Biochemist: What surface of the target does this binder cover? The target is an HTH cro/C1-type domain-containing protein from unclassified Elusimicrobiota, and the binder is a 69-residue minibinder.

Target sequence: MRSSSSSSLPEGSHAFSELVQEKMRERGLGLRALCREAGLDPSFFSKVLAGKRSPPAEEDALRRLAAALGLDAPRLIVAAGRIPGEWGRLLQDENLFCQVHEALTGQRCRPAAQPLPSVHPERSFGEELL

Starting binder: SSSEDEKEEFKKILRFAKRLIELLEKAIEKYEKEGGSKDEEKAKRIKRLKEILEILREMAEILEEILKS

The two are predicted to dock like this:
Amino acid sequence: MRSSSSSSLPEGSHAFSELVQEKMRERGLGLRALCREAGLDPSFFSKVLAGKRSPPAEEDALRRLAAALGLDAPRLIVAAGRIPGEWGRLLQDENLFCQVHEALTGQRCRPAAQPLPSVHPERSFGEELL
Amino acid sequence: SSSEDEKEEFKKILRFAKRLIELLEKAIEKYEKEGGSKDEEKAKRIKRLKEILEILREMAEILEEILKS
Repeated sequence: MRSSSSSSLPEGSHAFSELVQEKMRERGLGLRALCREAGLDPSFFSKVLAGKRSPPAEEDALRRLAAALGLDAPRLIVAAGRIPGEWGRLLQDENLFCQVHEALTGQRCRPAAQPLPSVHPERSFGEELL
Repeated sequence: SSSEDEKEEFKKILRFAKRLIELLEKAIEKYEKEGGSKDEEKAKRIKRLKEILEILREMAEILEEILKS
């Protein structure tokens, strides 16, 4: 089953792997030391960096990786093809389209009775606004 | 999935984010010109739009950094 209805952000790992490896090199931080700080299995993460597995699914793991690497956490999360959860919550505001529409046209917009279809804050929000 | 495919997806998202930033900037400017500072509900709407705008600007900056490769 395709659980990712937000296919705008890539699920691959090239940007993620390149960013992590660049920062590991800059900090002289090896794979095992990084995984120890981030609470990750080195065998799993080695496969992630080689492009054989997707980046860690949990946002907490990405934040721990960012902290260990001295990276801005949103930068690493987006590189992993995700959206920080706080951003997703704010962007699910059902009135966003109506507020923009009213401001630009002067016409009142009837808000949808249901929330926007994005069900995962770590995924792309782009299709929600088209 | 190739590196080129990944970059193209990030480019599509960046273009969408930039378009939405433009629309939000225009909406906020129009609300502020209408002298809405006396209406607390309108002030709340403007504040929320500005918060979303800041998020989108941060996302666009991140996407631009990723695309520099």

Structural biologist: Its two helices lie across a largely helical, hydrophobic surface that includes target V78, W87, L90, L96, V100 and L104. Target R75 and E102 form salt bridges with binder E65 and R45. Every structure and change in binding described here is a prediction, not a measurement.

Biochemist: Each step edits the best design so far, the parent sequence. Consider K30->E with L56->I. Does the pair raise, lower or preserve predicted binding?

Structural biologist: It lowers it sharply. Binder K30 touches target A103 and hydrogen-bonds to the backbone of A103 and L104, while binder L56 has no steady contact. The variant cannot be placed reliably. Glutamate may suit those backbone carbonyls poorly, but either edit could be responsible.

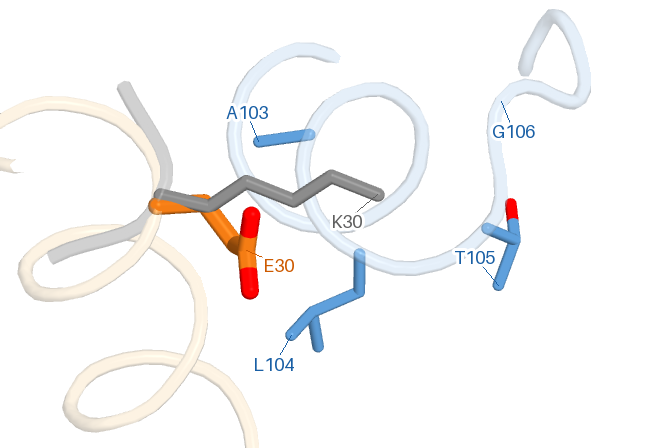
K30->E near target A103 and L104, with the old side chain gray, the new one orange and target residues blue. Throughout, dashed lines are the polar contacts of just the one model drawn; the text follows the consensus of the predictions, so the two can differ.

Biochemist: Would a variant with L49->K and M59->I bind less well than the parent sequence?

Structural biologist: Yes, far less well in the prediction. Binder L49 rests against target Q99, and binder M59 against target W87. No dependable pose emerges for the variant. The added charge or the stiffer, branched isoleucine could each disrupt packing.

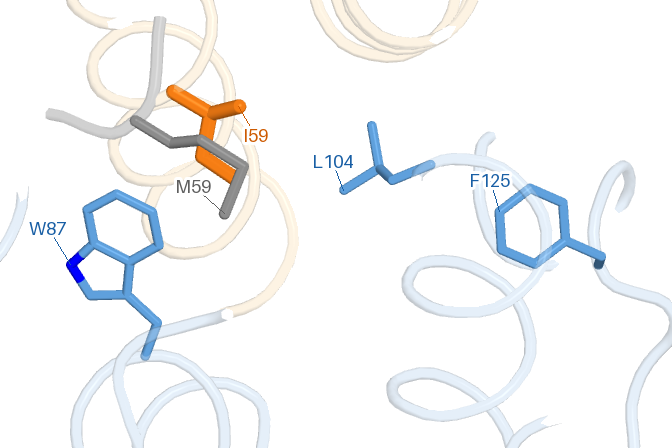
M59->I with target W87, L104 and F125.

Biochemist: True or false: I52->V would boost affinity.

Structural biologist: True, predicted affinity goes up, and this becomes the parent sequence. Valine is one carbon smaller and meets target L96 just as isoleucine does, so the contacts do not explain the gain.

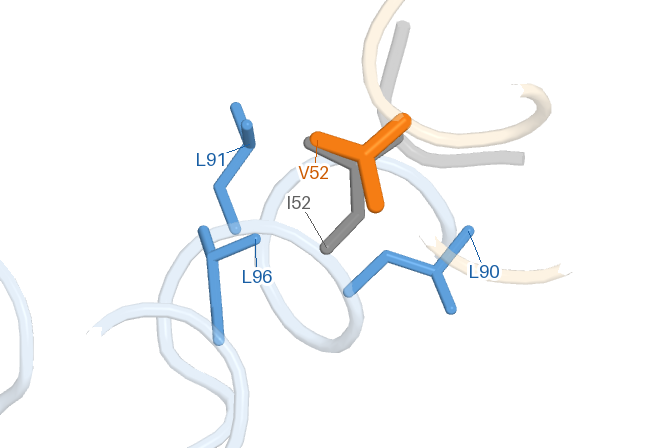
I52->V beside target L90, L91 and L96.

Biochemist: Would I62->D strengthen the binder's grip?

Structural biologist: No, the modelled grip weakens greatly. Binder I62 nestles against target P74, R75 and V78, and with aspartate the binder's placement becomes uncertain. Despite the nearby arginine, this spot probably needs nonpolar bulk more than a negative charge.

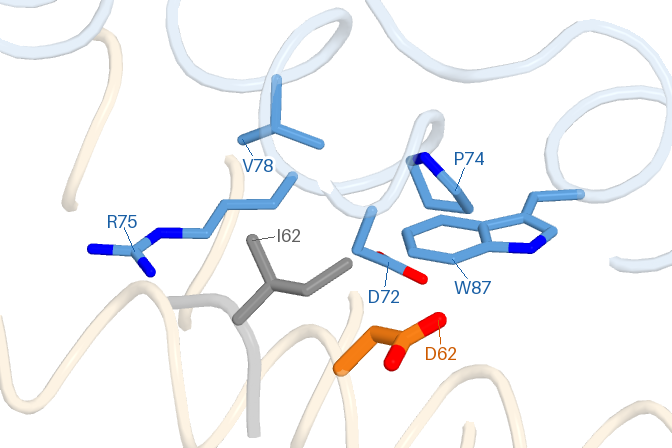
I62->D among target P74, R75, V78 and W87.

Biochemist: Assume M59->K is introduced. Is binding predicted to drop?

Structural biologist: Yes, steeply. Methionine offers target W87 a flexible, nonpolar partner, whereas the lysine variant has no trustworthy pose. The likely cost is burying a charge beside that ring.

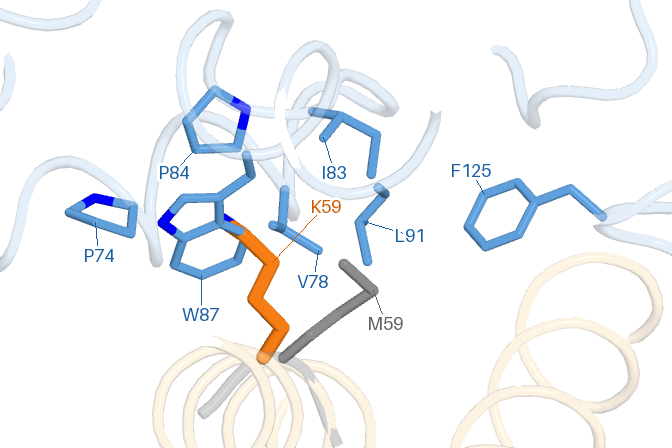
M59->K laid onto the parent sequence's pose, near target V78, I83 and W87.

Biochemist: Consider F16->K. What happens to predicted binding?

Structural biologist: It rises, and the edit joins the parent sequence. Binder F16 lies against target L116, while lysine only grazes target L91. The pose shifts: binder S3 and E6 let go of target H14, binder F10 gains target V78 and I83, and binder I13 also reaches I83. The benefit may come from this new seating more than from lysine's own contact.

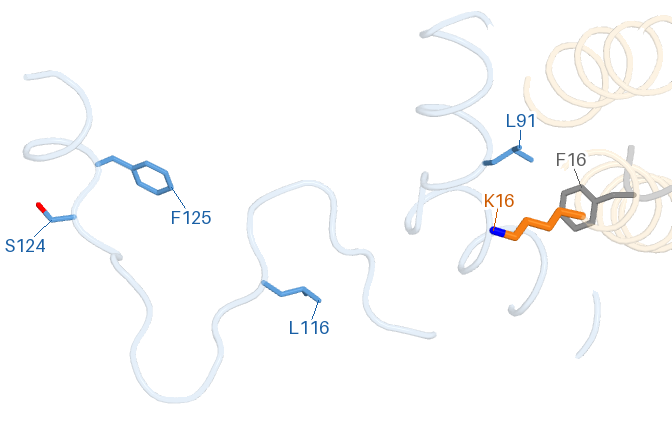
F16->K with target L91, L116 and F125.

Biochemist: Would the I13->F variant bind less well than the parent sequence?

Structural biologist: No, it is expected to bind about as well, and it is not kept. The ring retains target I83 and adds W87, G88 and L91, but binder M59 loses target L91. One contact may simply be replacing another.

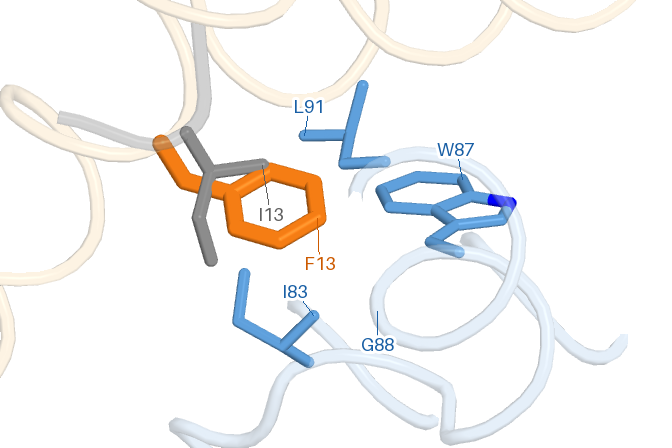
I13->F beside target I83, W87, G88 and L91.

Biochemist: True or false: L49->Y would boost affinity.

Structural biologist: False; computed affinity stays level, so leucine stays. Leucine only brushes target L96, Q99 and V100. Tyrosine presses against these and A103, and hydrogen-bonds to the backbone of Q99 and V100. Elsewhere, binder L23 gains target F97 and binder K26 gains target L104, but binder Y31 and L63 lose target A103 and W87, respectively. The changes may cancel.

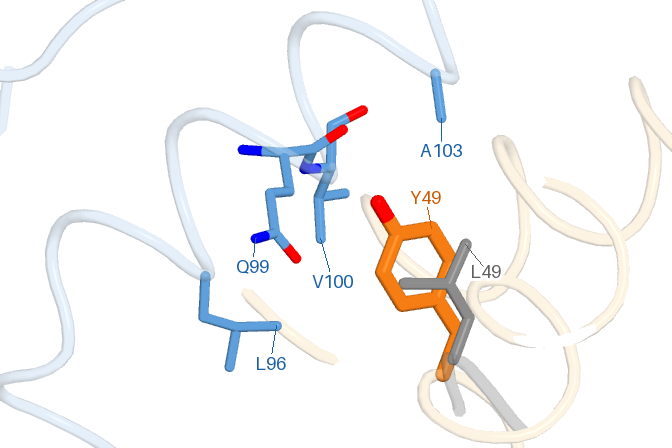
L49->Y beside target L96, Q99, V100 and A103.

Biochemist: Would L63->G tighten the binder's hold?

Structural biologist: No, the predicted hold is far weaker. Binder L63 leans on target W87, and the glycine variant finds no convincing pose. Glycine removes the side chain and tends to destabilize helices, and either effect could matter.

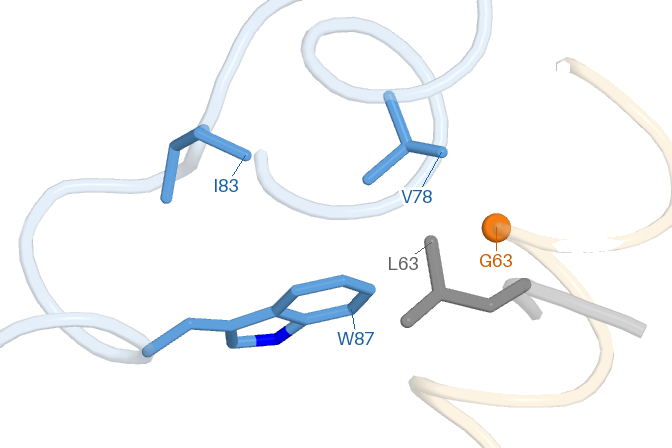
L63->G near target V78, I83 and W87.

Biochemist: Assume S3->H and I13->F are introduced together. Is binding predicted to drop?

Structural biologist: No, it is predicted to stay level, and neither is kept. Binder S3 has no steady partner, whereas histidine reaches target P10. Binder F13 again adds target W87, G88 and L91. Perhaps offsetting this, binder L23 loses target L104 and binder M59 loses target L91.

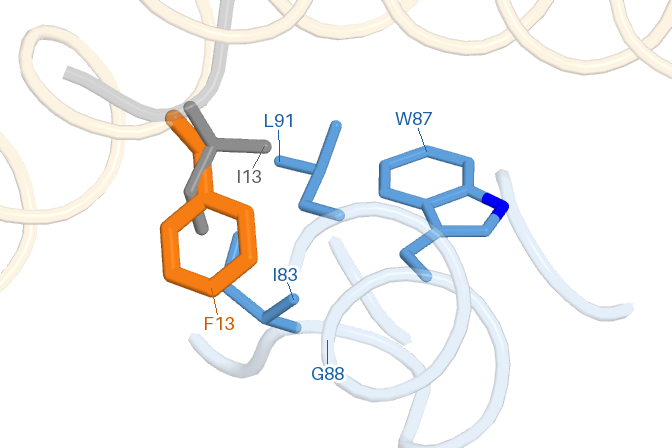
I13->F with target I83, W87, G88 and L91.

Biochemist: Consider E61->R with I62->V. Does this step raise, lower or preserve binding?

Structural biologist: It lowers predicted binding. Neither residue at binder position 61 makes a steady contact. At 62, valine keeps target V78 and W87 but gives up P74 and R75, and binder L63 loses target W87. The shorter side chain is a plausible cause, though the pairing leaves that open.

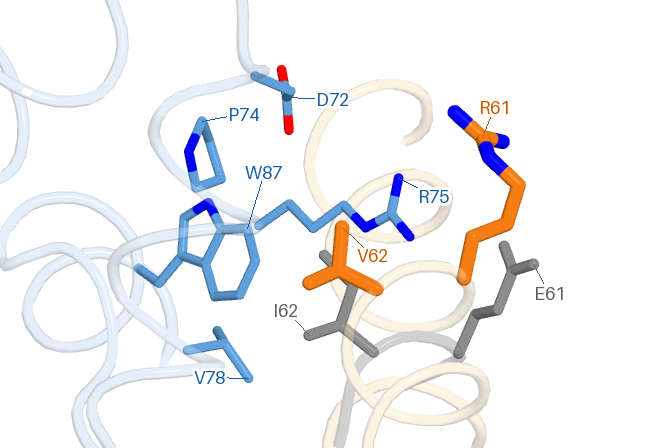
I62->V and E61->R near target P74, R75, V78 and W87.

Biochemist: Would a variant with S3->H and L49->F bind less well than the parent sequence?

Structural biologist: No, it is predicted to bind better, and both edits are carried forward. Phenylalanine turns leucine's glancing contacts with target L96, Q99 and V100 into close packing. Histidine skims target E11 and S13, where serine has no steady contact. Binder R45 gains target Q99, while binder M59 loses target L91. The ring looks the likelier contributor, but this step does not separate the edits.

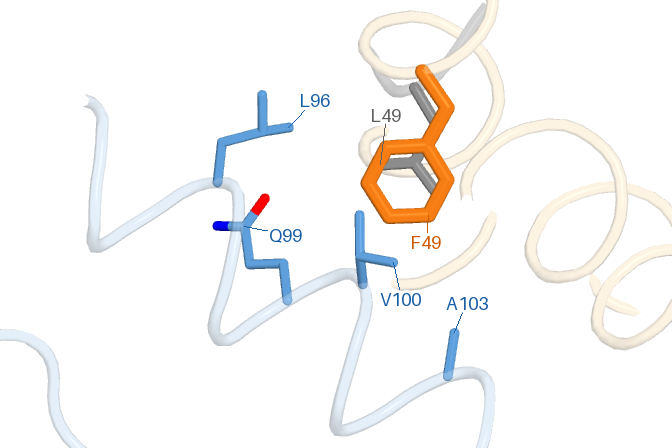
L49->F beside target L96, Q99 and V100.

Biochemist: True or false: I13->F with D39->S would boost affinity.

Structural biologist: False; predicted affinity is about the same, and the parent sequence stands. Binder position 39, in a loop, has no steady target contact either way. Binder F13 extends from target I83 to W87, G88 and L91, and binder H3 gains target G12, yet these additions bring no clear benefit.

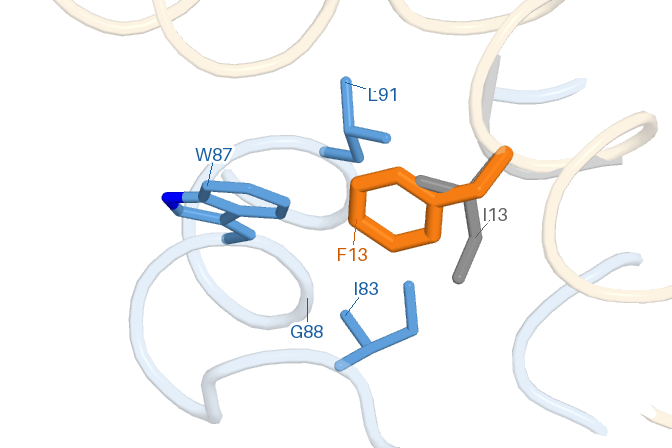
I13->F near target I83, W87, G88 and L91.

Biochemist: Would F49->V strengthen the grip?

Structural biologist: No, the computed grip is much weaker. Where the ring covers target L96, Q99 and V100, valine scarcely reaches Q99. Binder L23, Y31 and R45 lose packing with target L104, A103 and Q99, respectively, although binder M59 and I66 gain target L91 and A79. A large residue at 49 seems to help seat its neighbors.

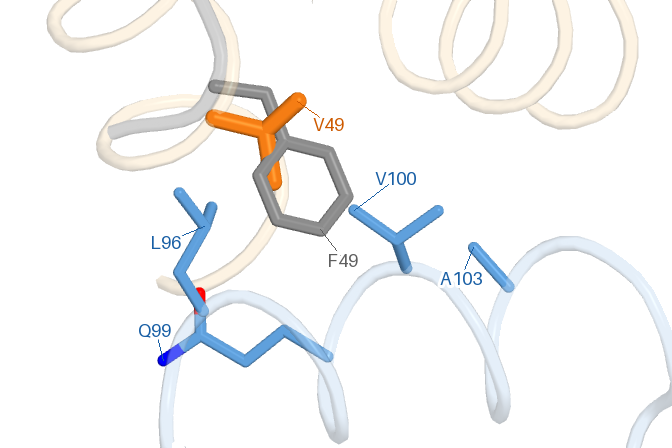
F49->V with target L96, Q99, V100 and A103.

Biochemist: Assume I13->F alone is introduced into this parent sequence. Is binding predicted to drop?

Structural biologist: Yes, it is predicted to drop. The ring keeps target I83 and adds G88 and L91, but here misses W87. Binder K30 loses packing with target L104, and binder Y31 with target A103. In return, binder K16 meets target L91, binder F49 meets target A103, and binder K30 hydrogen-bonds to that alanine's backbone. This mixed exchange offers no single explanation.

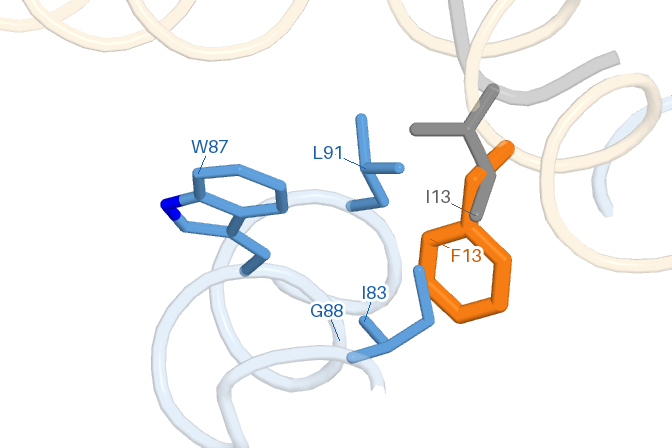
I13->F alongside target I83, W87, G88 and L91.

Biochemist: Consider E6->I with I13->F. Is binding raised, lowered or preserved?

Structural biologist: Preserved, by prediction, so the pair is not adopted. Isoleucine settles against target G81, which glutamate hardly reaches, and the ring adds target W87, G88 and L91 to I83. Binder K7, F10 and L63 also gain target L9, R82 and V78, respectively. The contacts do not explain why the result is level.

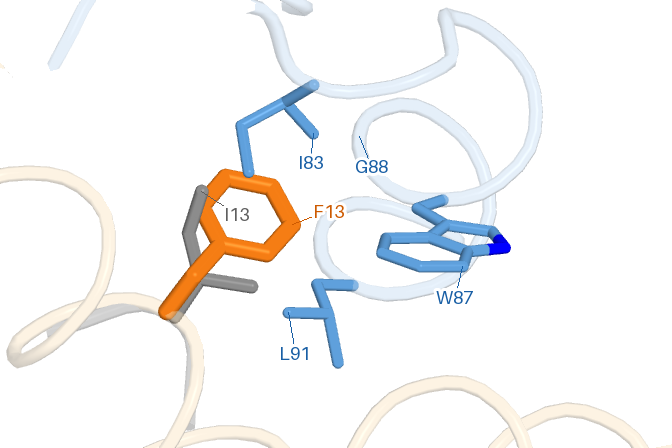
I13->F among target I83, W87, G88 and L91.

Biochemist: Would the variant with only E6->I bind less well than the parent sequence?

Structural biologist: No, it is modelled to bind about as well, and glutamate stays. Isoleucine again firms up the faint contact with target G81, and binder F10 gains target R82. Extra contact with this target loop apparently adds little.

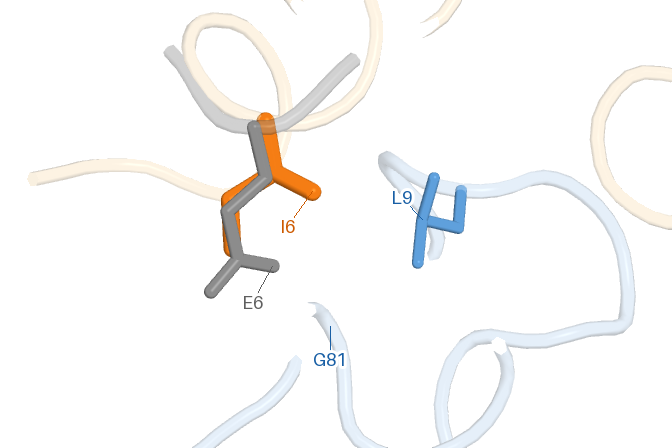
E6->I near target L9 and G81.

Biochemist: True or false: E29->A would boost affinity.

Structural biologist: False; expected affinity stays level, and the edit is not kept. Neither side chain steadily touches the target, and both suit a helix, which probably explains the tolerance.

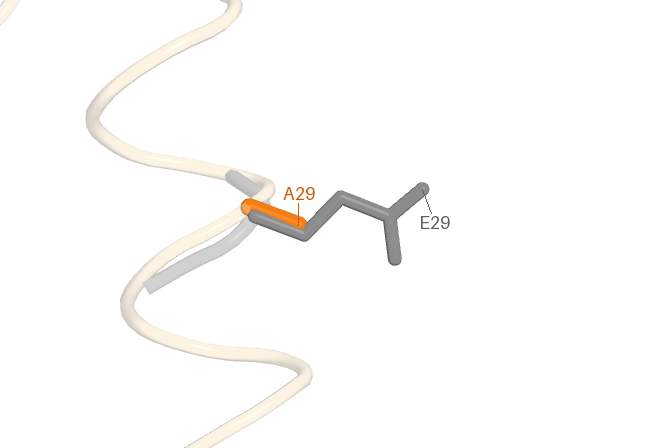
E29->A, with no target residue close enough to be drawn.

Biochemist: Which design comes out best overall?

Structural biologist: The one carrying S3->H, F16->K, L49->F and I52->V. It is predicted to bind far better than the starting binder, with a confidently modelled interface.

Final binder: SSHEDEKEEFKKILRKAKRLIELLEKAIEKYEKEGGSKDEEKAKRIKRFKEVLEILREMAEILEEILKS

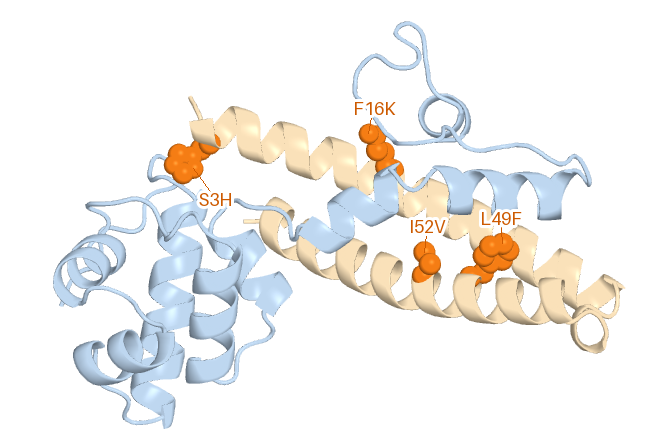
The whole final complex, with the target pale blue, the binder pale orange and side chains that differ from the start as orange spheres.

Biochemist: So what does this target want from a binder?

Structural biologist: The predictions favor well-fitted nonpolar side chains along the binder's second helix. Binder M59, I62 and L63 gather around target W87, with I62 also covering target P74, R75 and V78. Phenylalanine at binder position 49 suits target L96, Q99 and V100, although tyrosine gives no gain over leucine. At binder position 52, valine is favored over isoleucine.

On the first helix, binder F10 and I13 cover target I83, binder L23 and K30 meet target L104, and lysine is favored over phenylalanine at 16, where it lies against target L130 in the final model. Salt bridges join binder R45 to target E102, and binder E61 and E65 to target R75, though no step isolates their value.

The predictions argue against lysine at binder position 59, aspartate at 62, glycine at 63 and valine at 49, which suggests keeping charge out of this patch and preserving its bulk. They give no reason to add contacts for their own sake: phenylalanine at 13 touches more of the target, yet leaves predicted binding level or worse.